The starting design is a 92-residue minibinder with three helices, modelled against a bacterial MaoC-like domain-containing protein. Its first helix forms most of the interface, lying along a target strand and the surrounding loops. Every structure and every shift in binding described here comes from computation, not experiment.

Target sequence: MSAPEADNAVYLEDLSVGQVFETGDIELTAESIIDFARQFDPQPMHLSDAGAAHTIFGSLAASGWHMTALTMRLMVDATPFGTTPLIGAEISNIRFSQPARPGMMLTVRAEVMEILPGSNPERGFVIMNGSTLDRNTDQAVVTQTWRMLLPKKQA

Starting binder sequence: SKKQASPAGRAAVAEALQLLNQIQVQLQKKVNKYGVDPAEHKRIIARDLELIKQVRAVARDGEMSEEAVQARLREIYEAATALYEEVMRLGQ

A model of the two together, with the target as the first chain:
């Protein structure tokens, strides 16, 4: 299946407050949790059920940093800005609202909250809220606020 | 859920959502270039959002057969394509 082609670049002027982007989903596997943790966050609760048993997690849980990386992967795959790259100038208000467990199916809903043209004629910013959801419960696993750079359309 | 869509089904969901996401962007491009009747703008956004809901409902339905999932996603994708083409024809 393919969509009709048009101007694939997304400019700041092409966004509007309240616009929502949705992504496909990804399964969070135990293997992926452990692999990420070995590289970037090798704490016991992210490496095995045994390591997690005496923590507030109780069983294997993904690193919060893994969840932010997966969120970005889902956003990239959804191409919300077409051929315009996703360039974050600031990520704020990262909140982890529940443990992420093996078998969880994750999806992202991103909403445009504010458009900040500023005085630069070539570029400005969009403020977006991103929610990474357990697909089956619709409950947030991680939420974030993004300040993202976009080009302005030249006349 | 413990039942998840096949790789082909998940790919089809992702493709549909990519198209539906782009309808909003393309509509805004048309607004910026030509202007668009506010009632028509609202109608198109409402249809786009409804189709997104339909894709999500298919993705969450653990009781659908693989054949039913593929048939339903094909129907939704065809509707999304028609809406996209409608948007592309604005001002042209």
């Amino acid at each position: 299946m393919s969509a009709p082609e048009a101007d694939n670049a997304v400019y700041l002027e092409d966004l509007s407050v309240g616009q929502v982007f949705e992504t496909g989903d990804i399964e969070l596997t135990a293997e992926s949790i452990i692999d990420f943790a070995r590289q970037f966050d090798p704490q016991p609760m992210h490496l095995s059920d045994a390591g997690a048993a005496h923590t507030i997690f109780g069983s294997l849980a993904a690193s919060g940093w893994h969840m932010t990386a997966l969120t970005m992967r889902l956003m990239v795959d959804a191409t919300p800005f077409g051929t315009t790259p996703l360039i974050g100038a600031e990520i704020s208000n990262i909140r982890f609202s529940q443990p992420a467990r093996p078998g969880m199916m994750l999806t992202v809903r991103a909403e445009v909250m504010e458009i900040l043209p500023g005085s630069n004629p070539e570029r400005g910013f969009v403020i977006m809220n991103g929610s990474t959801l357990d697909r089956n419960t619709d409950q947030a696993v991680v939420t974030q606020t993004w300040r993202m750079l976009l080009p302005k359309k030249q006349a | 859920s413990k039942k998840q869509a096949s790789p082909a089904g998940r790919a089809a969901v992702a493709e549909a959502l990519q198209l539906l996401n782009q309808i909003q962007v393309q509509l805004q491009k048309k607004v910026n270039k030509y202007g668009v009747d506010p009632a028509e703008h609202k109608r198109i956004i409402a249809r786009d959002l409804e189709l997104i809901k339909q894709v999500r409902a298919v993705a969450r339905d653990g009781e659908m057969s693989e054949e039913a999932v593929q048939a339903r996603l094909r129907e939704i994708y065809e509707a999304a394509t028609a809406l996209y083409e409608e948007v592309m024809r604005l001002g042209q």

In the middle of that helix, the binder's Asn21 and Val25 rest against the target's Phe21, and Asn21 also hydrogen bonds to the backbone of target Glu22. On either side, binder Arg10 forms a salt bridge with target Asp25, and binder Lys29 pairs with target Asp7 and Asp14. The second helix supplies Arg56 and Arg60, which meet the target's Glu22 and Asp138. Each candidate is compared with the baseline, the best design up to that point.

Should the binder carry I52F, in its second helix, its affinity is predicted to fall. Isoleucine and phenylalanine both pack against the target's Glu22, and binder Val25 adds a contact with target Asp14. The contacts offer no clear reason for the decline, and Ile52 stays.

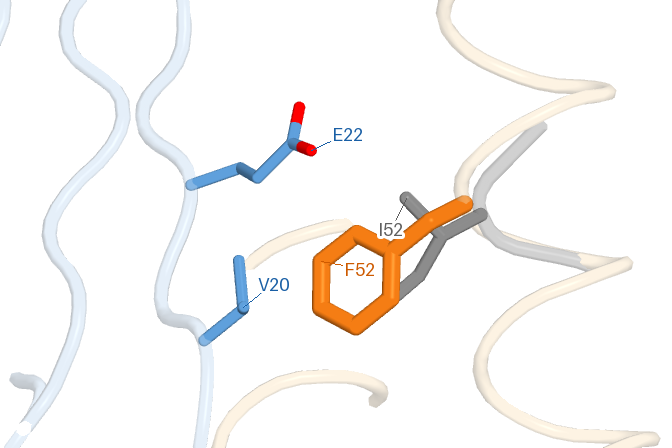
I52F beside the target's Val20 and Glu22, with the old side chain in gray, the new one in orange and target residues in blue. These views use one predicted model apiece and draw its polar contacts as dashes; a bond that most other predictions lack is treated as absent in the text.

With N21D, predicted binding deteriorates sharply, and no reliable pose emerges. The binder's Asn21 lies on target Phe21 and bonds to the backbone of Glu22. Aspartate has nearly the same shape, but it cannot donate a hydrogen bond and brings negative charge to an acidic surface. Either could explain the loss.

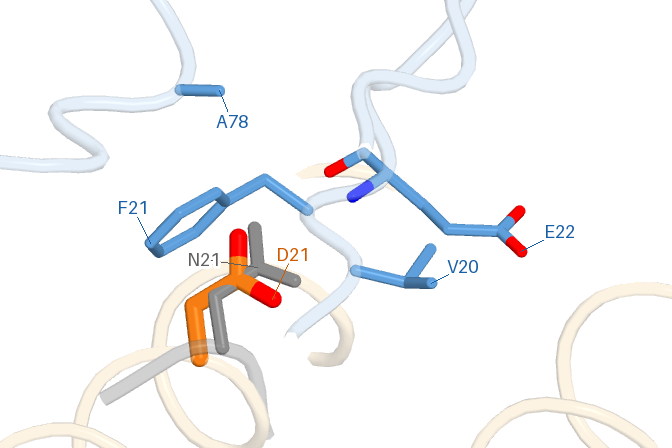
N21D, laid onto the baseline pose, with the target's Val20, Phe21, Glu22 and Ala78.

A candidate combining R10Q and Q18R, both in the first helix, is predicted to bind better. Gln10 gives up the salt bridge to target Asp25 and only grazes that residue and Met105. Arg18, like the glutamine before it, bonds to the backbone of target Asp77 and packs on Ala78, while binder Tyr84 gains contact with target Ala3. This comparison cannot divide the credit, and both changes enter the baseline.

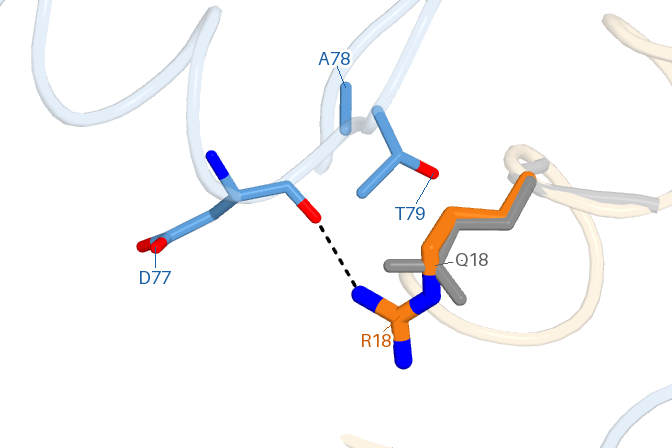
Q18R with the target's Asp77, Ala78 and Thr79.

When it comes to K2A with L19F, modelled binding gets worse. In the binder's opening loop, Ala2 touches target Asn136, where lysine had no stable partner. In the first helix, Phe19 loses the contact that leucine made with target Ala3. That loss may matter, but the two changes cannot be separated, and neither is kept.

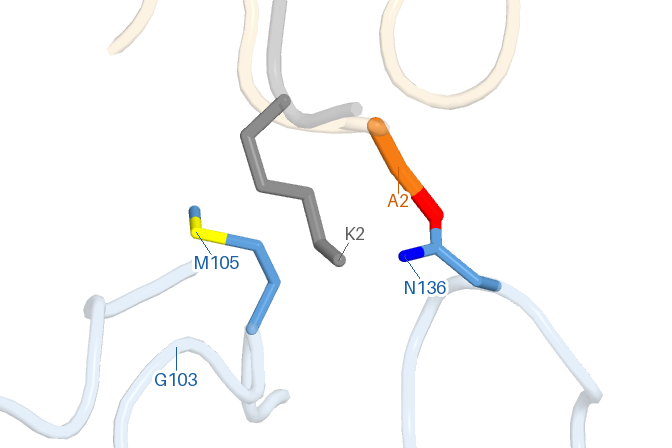
K2A with the target's Gly103, Met105 and Asn136.

Carrying N21H and K29H, the binder is severely impaired in predicted binding and has no dependable pose. Both changes replace well-connected residues: Asn21 on the target strand, and Lys29, which pairs with target Asp14 and bonds to the backbone of Ala9. Histidine is bulkier than asparagine, and shorter than lysine and mostly uncharged, so either site could be responsible.

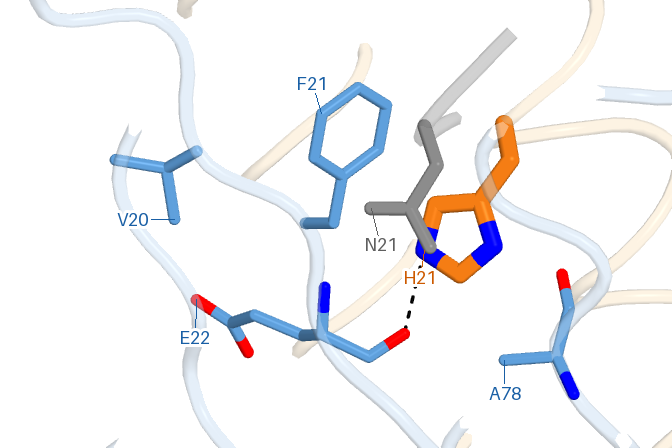
N21H with the target's Val20, Phe21, Glu22 and Ala78.

Should the binder carry N32K, its computed affinity drops steeply. Asn32, far along the first helix, hydrogen bonds to the backbone of target Glu13, whereas lysine hardly reaches that residue. Binder Tyr84 also loses target Ala3. A positive charge looks attractive beside a glutamate, but the position appears to need a short side chain that can meet the backbone.

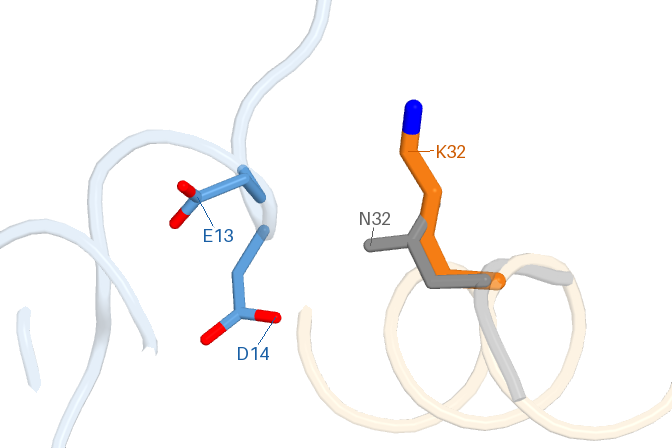
N32K with the target's Glu13 and Asp14.

With Y84F, in the third helix, predicted binding holds about steady. Tyrosine packs against the target's Ala3 and Pro4, while phenylalanine merely brushes Ala6. The hydroxyl and these peripheral contacts seem to contribute little. The baseline keeps Tyr84.

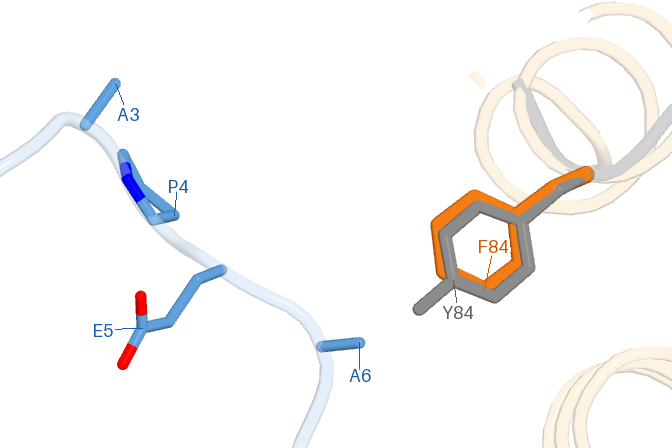
Y84F with the target's Ala3, Pro4, Glu5 and Ala6.

The candidate with K2Y and N32H is judged far worse in predicted binding, and its placement on the target is uncertain. The binder's Lys2 has no lasting contact to lose, whereas Asn32 has its bond to the backbone of target Glu13. Together with N32K, this casts suspicion on position 32, although the tyrosine may share the blame.

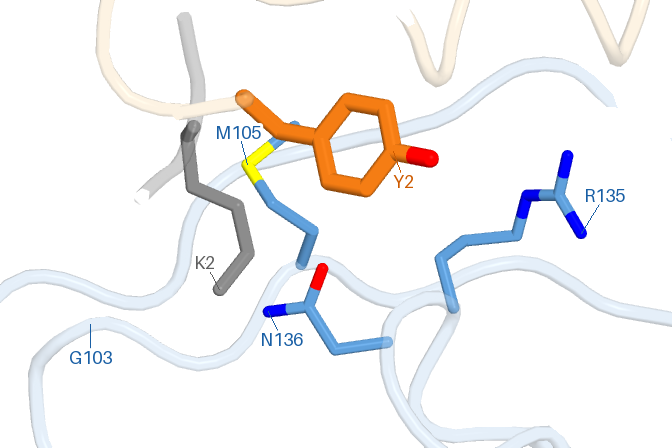
K2Y with the target's Gly103, Met105, Arg135 and Asn136.

As for Q10Y with R60Y, modelled binding gets much worse. Both tyrosines pack against target Asp25, which Gln10 only skimmed. Replacing Arg60 removes a salt bridge to target Asp138 and a hydrogen bond to the backbone of Asn136. Aromatic packing on a carboxylate is plausibly a poor exchange for those interactions, though neither change is tested alone.

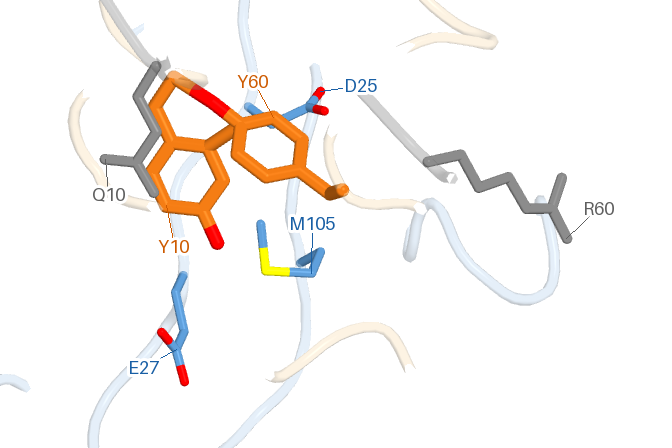
Q10Y and R60Y, with the old binder laid onto the new pose, near the target's Asp25, Glu27 and Met105.

Carrying R18Q, which restores the original glutamine, the binder is predicted to be greatly weakened. Gln18 keeps the contacts with target Asp77 and Ala78 and adds Thr79, so local contacts do not explain the result. Farther away, binder Arg60 loses its salt bridge to target Asp138 and approaches the like-charged Arg135. With Gln10 in place, arginine is clearly favored over glutamine at position 18, and it stays.

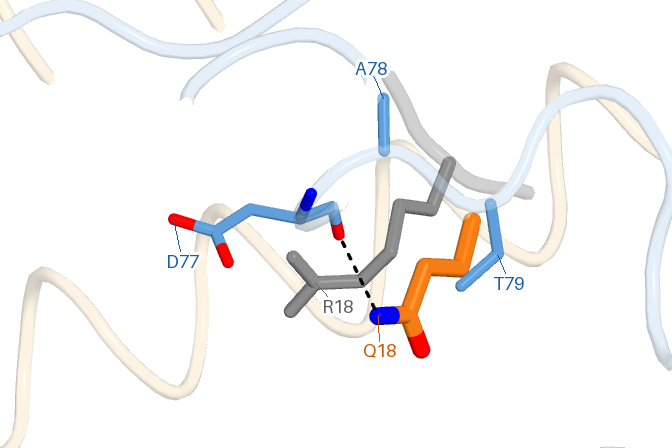
R18Q with the target's Asp77, Ala78 and Thr79.

Should the binder carry L17F, its affinity is expected to rise. In the baseline, Leu17 makes only glancing contact with the target's Glu22, Thr23 and Gly24, while phenylalanine packs against Glu22 and Thr23. The broader ring probably covers a surface that leucine leaves loosely filled. The gain comes even though binder Arg56 loses hydrogen bonds to target Thr23 and Thr107, and binder Tyr84 leaves target Ala3. Phe17 joins the baseline.

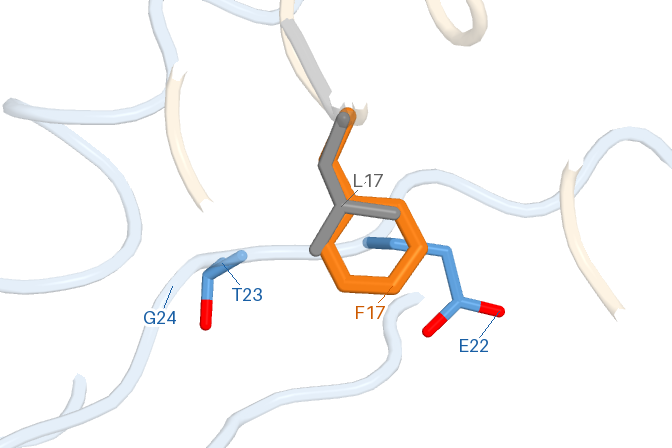
L17F with the target's Glu22, Thr23 and Gly24.

With R18G, predicted binding deteriorates badly, and no trustworthy pose is found. Glycine removes the side chain that lies on target Ala78 and reaches the backbone of Asp77. It also tends to destabilize helices, so the cost may involve both packing and the shape of the main binding helix.

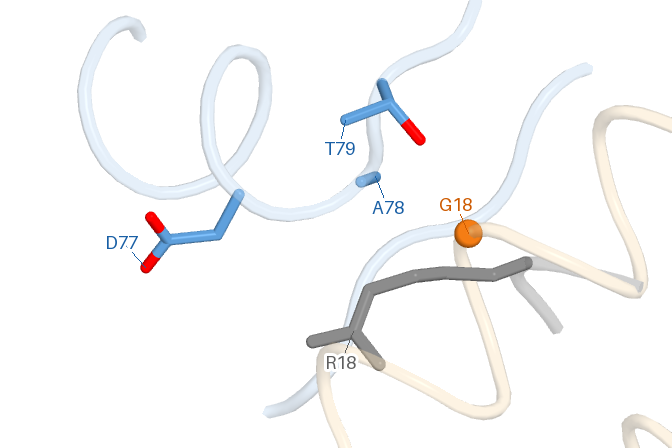
R18G with the target's Asp77, Ala78 and Thr79.

The N21Q candidate is predicted to bind far worse than the baseline. Glutamine still packs on target Phe21, but its hydrogen bond goes to the backbone of Ala78 instead of Glu22. Binder Val25 loses target Phe21, and binder Gln10 and Gln22 lose bonds to target Asp25 and Pro80, respectively. One extra methylene seems enough to unsettle the helix. Taken with N21D, this suggests that the site needs both the length and the neutral amide of asparagine.

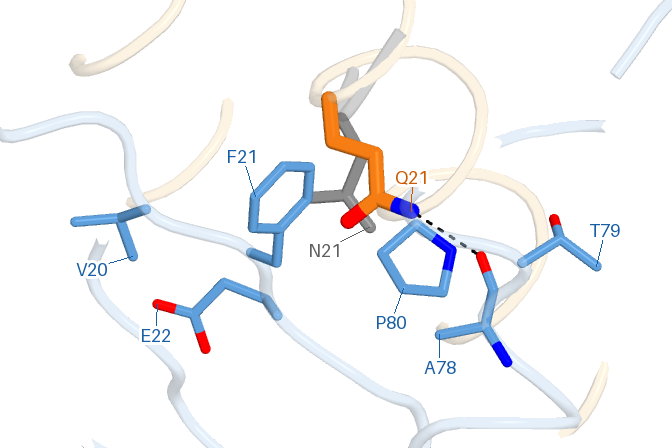
N21Q with the target's Val20, Phe21, Glu22, Ala78, Thr79 and Pro80.

When it comes to K29F with M88R, computed binding gets far worse, leaving no credible pose. Phenylalanine cannot reproduce the salt bridges from Lys29 to target Asp7 and Asp14, or its bond to the Ala9 backbone. In the third helix, arginine puts a charge where Met88 packs against the target's nonpolar Pro4 and Ala6. Both are plausible mismatches, and their separate costs are unknown.

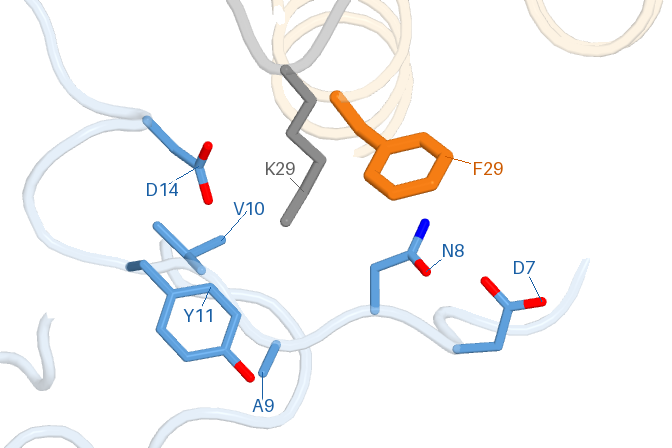
K29F with the target's Asp7, Asn8, Ala9, Val10, Tyr11 and Asp14.

Carrying I52F and Y77F, the binder is essentially unchanged in predicted binding. Phe52 packs on target Glu22 as isoleucine does, and binder position 77 has no persistent target contact with either ring. Binder Arg56 gains packing on target Glu22, while binder Gln10 loses its bond to target Asp25. The earlier penalty for I52F is not evident, but both the baseline and the accompanying change differ. Neither change is retained.

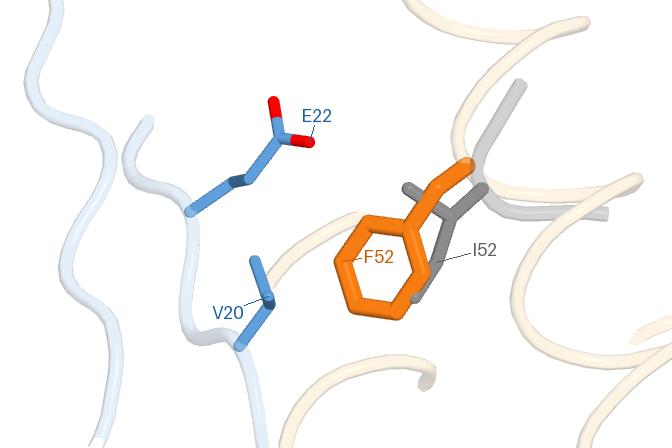
I52F with the target's Val20 and Glu22.

Should the binder carry R18I, its affinity is expected to hold roughly steady. Isoleucine keeps the packing on target Ala78 without the hydrogen bond to Asp77, and binder Arg60 gains contacts with target Arg135 and Asn136. Neither the charge nor the hydrogen bond of Arg18 therefore seems essential. Arginine and isoleucine both offer more hydrocarbon than glutamine or glycine, which may be what this site rewards. Arg18 remains in the baseline.

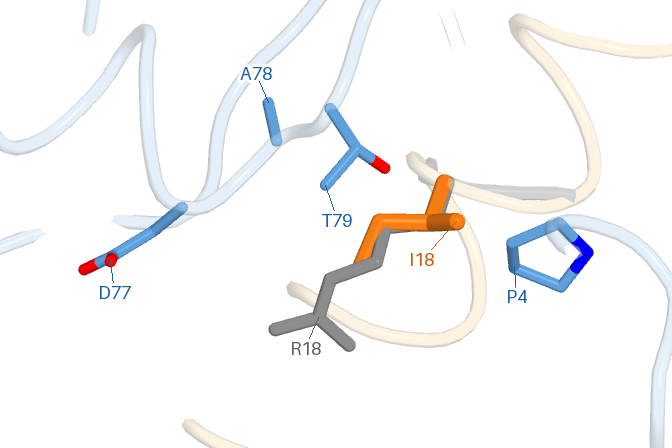
R18I with the target's Pro4, Asp77, Ala78 and Thr79.

With V25W and Q28Y, modelled binding deteriorates heavily, and the binder has no well-defined pose. Val25 fits against the target's Val10 and Phe21, while Gln28 packs on target Asp14 and hydrogen bonds to Ser16. Large rings on successive turns probably crowd this face of the helix, though either might do the damage alone.

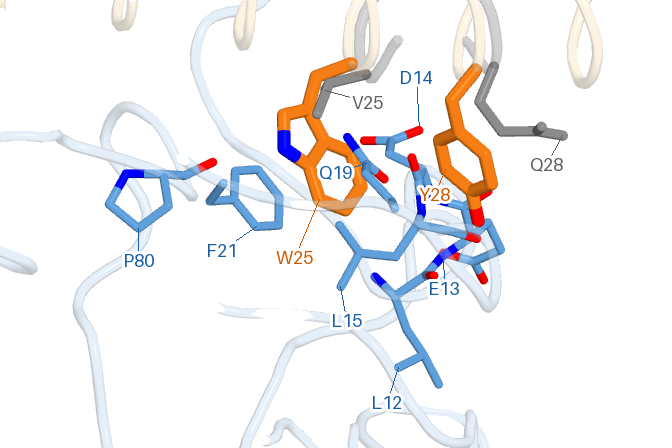
V25W and Q28Y, laid onto the baseline pose, with the target's Leu12, Glu13, Asp14, Leu15, Gln19, Phe21 and Pro80.

The Q26E candidate is judged worse in predicted binding. Gln26 lightly touches target Asp7, and glutamate makes no stable contact. Binder Lys29 loses its salt bridge to that aspartate, and binder Gln22 loses its bonds to the backbone of target Thr79 and Pro80. Repulsion from Asp7 is a likely cause, showing how a marginal position can disturb its neighbors. Gln26 stays.

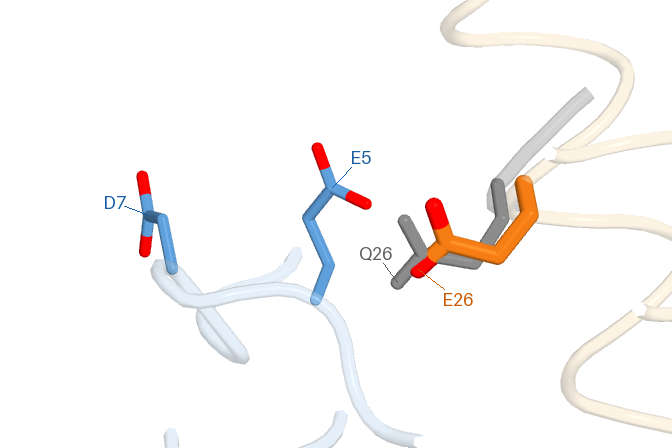
Q26E with the target's Glu5 and Asp7.

The best design overall carries R10Q, L17F and Q18R. It is predicted to bind far better than the starting design, and its interface is modelled with confidence.

Final binder sequence: SKKQASPAGQAAVAEAFRLLNQIQVQLQKKVNKYGVDPAEHKRIIARDLELIKQVRAVARDGEMSEEAVQARLREIYEAATALYEEVMRLGQ

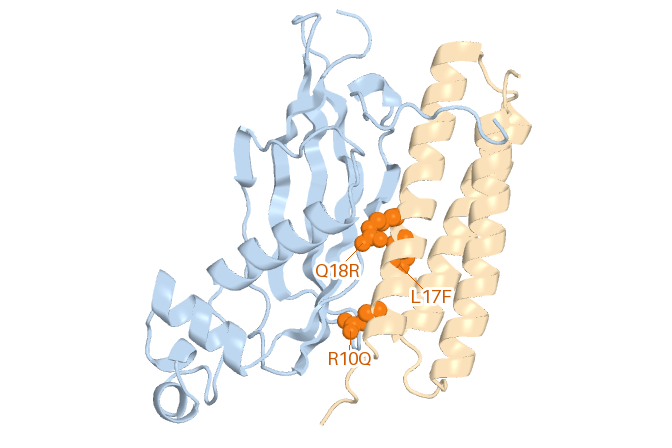
The final complex, with the target in pale blue, the binder in pale orange and the side chains that differ from the start as orange spheres.

The predictions favor a closely fitted first helix, with short amides directed at the target's backbone. The strongest evidence is for binder Asn21, on target Phe21 and Glu22, and binder Asn32, at target Glu13. Position 17 favors phenylalanine over leucine against target Glu22 and Thr23. Position 18 appears to want substantial hydrocarbon against target Ala78, supplied about equally well by arginine or isoleucine. Gln10 bonds to target Asp25 in the final model, but its own benefit is unproven.

The models also support keeping the binder's compact Val25, polar Gln28 and nonpolar Met88, along with Lys29 facing target Asp7 and Asp14 and Arg60 facing target Asp138. These were changed only in pairs, so their individual importance is less certain. The predictions argue against new negative charge at binder positions 21 and 26, longer side chains at 21 and 32, glycine or glutamine at 18, and large rings at 25 and 28 together. On this acidic surface, positive charge alone is not enough: a side chain also needs the right reach to meet its partner.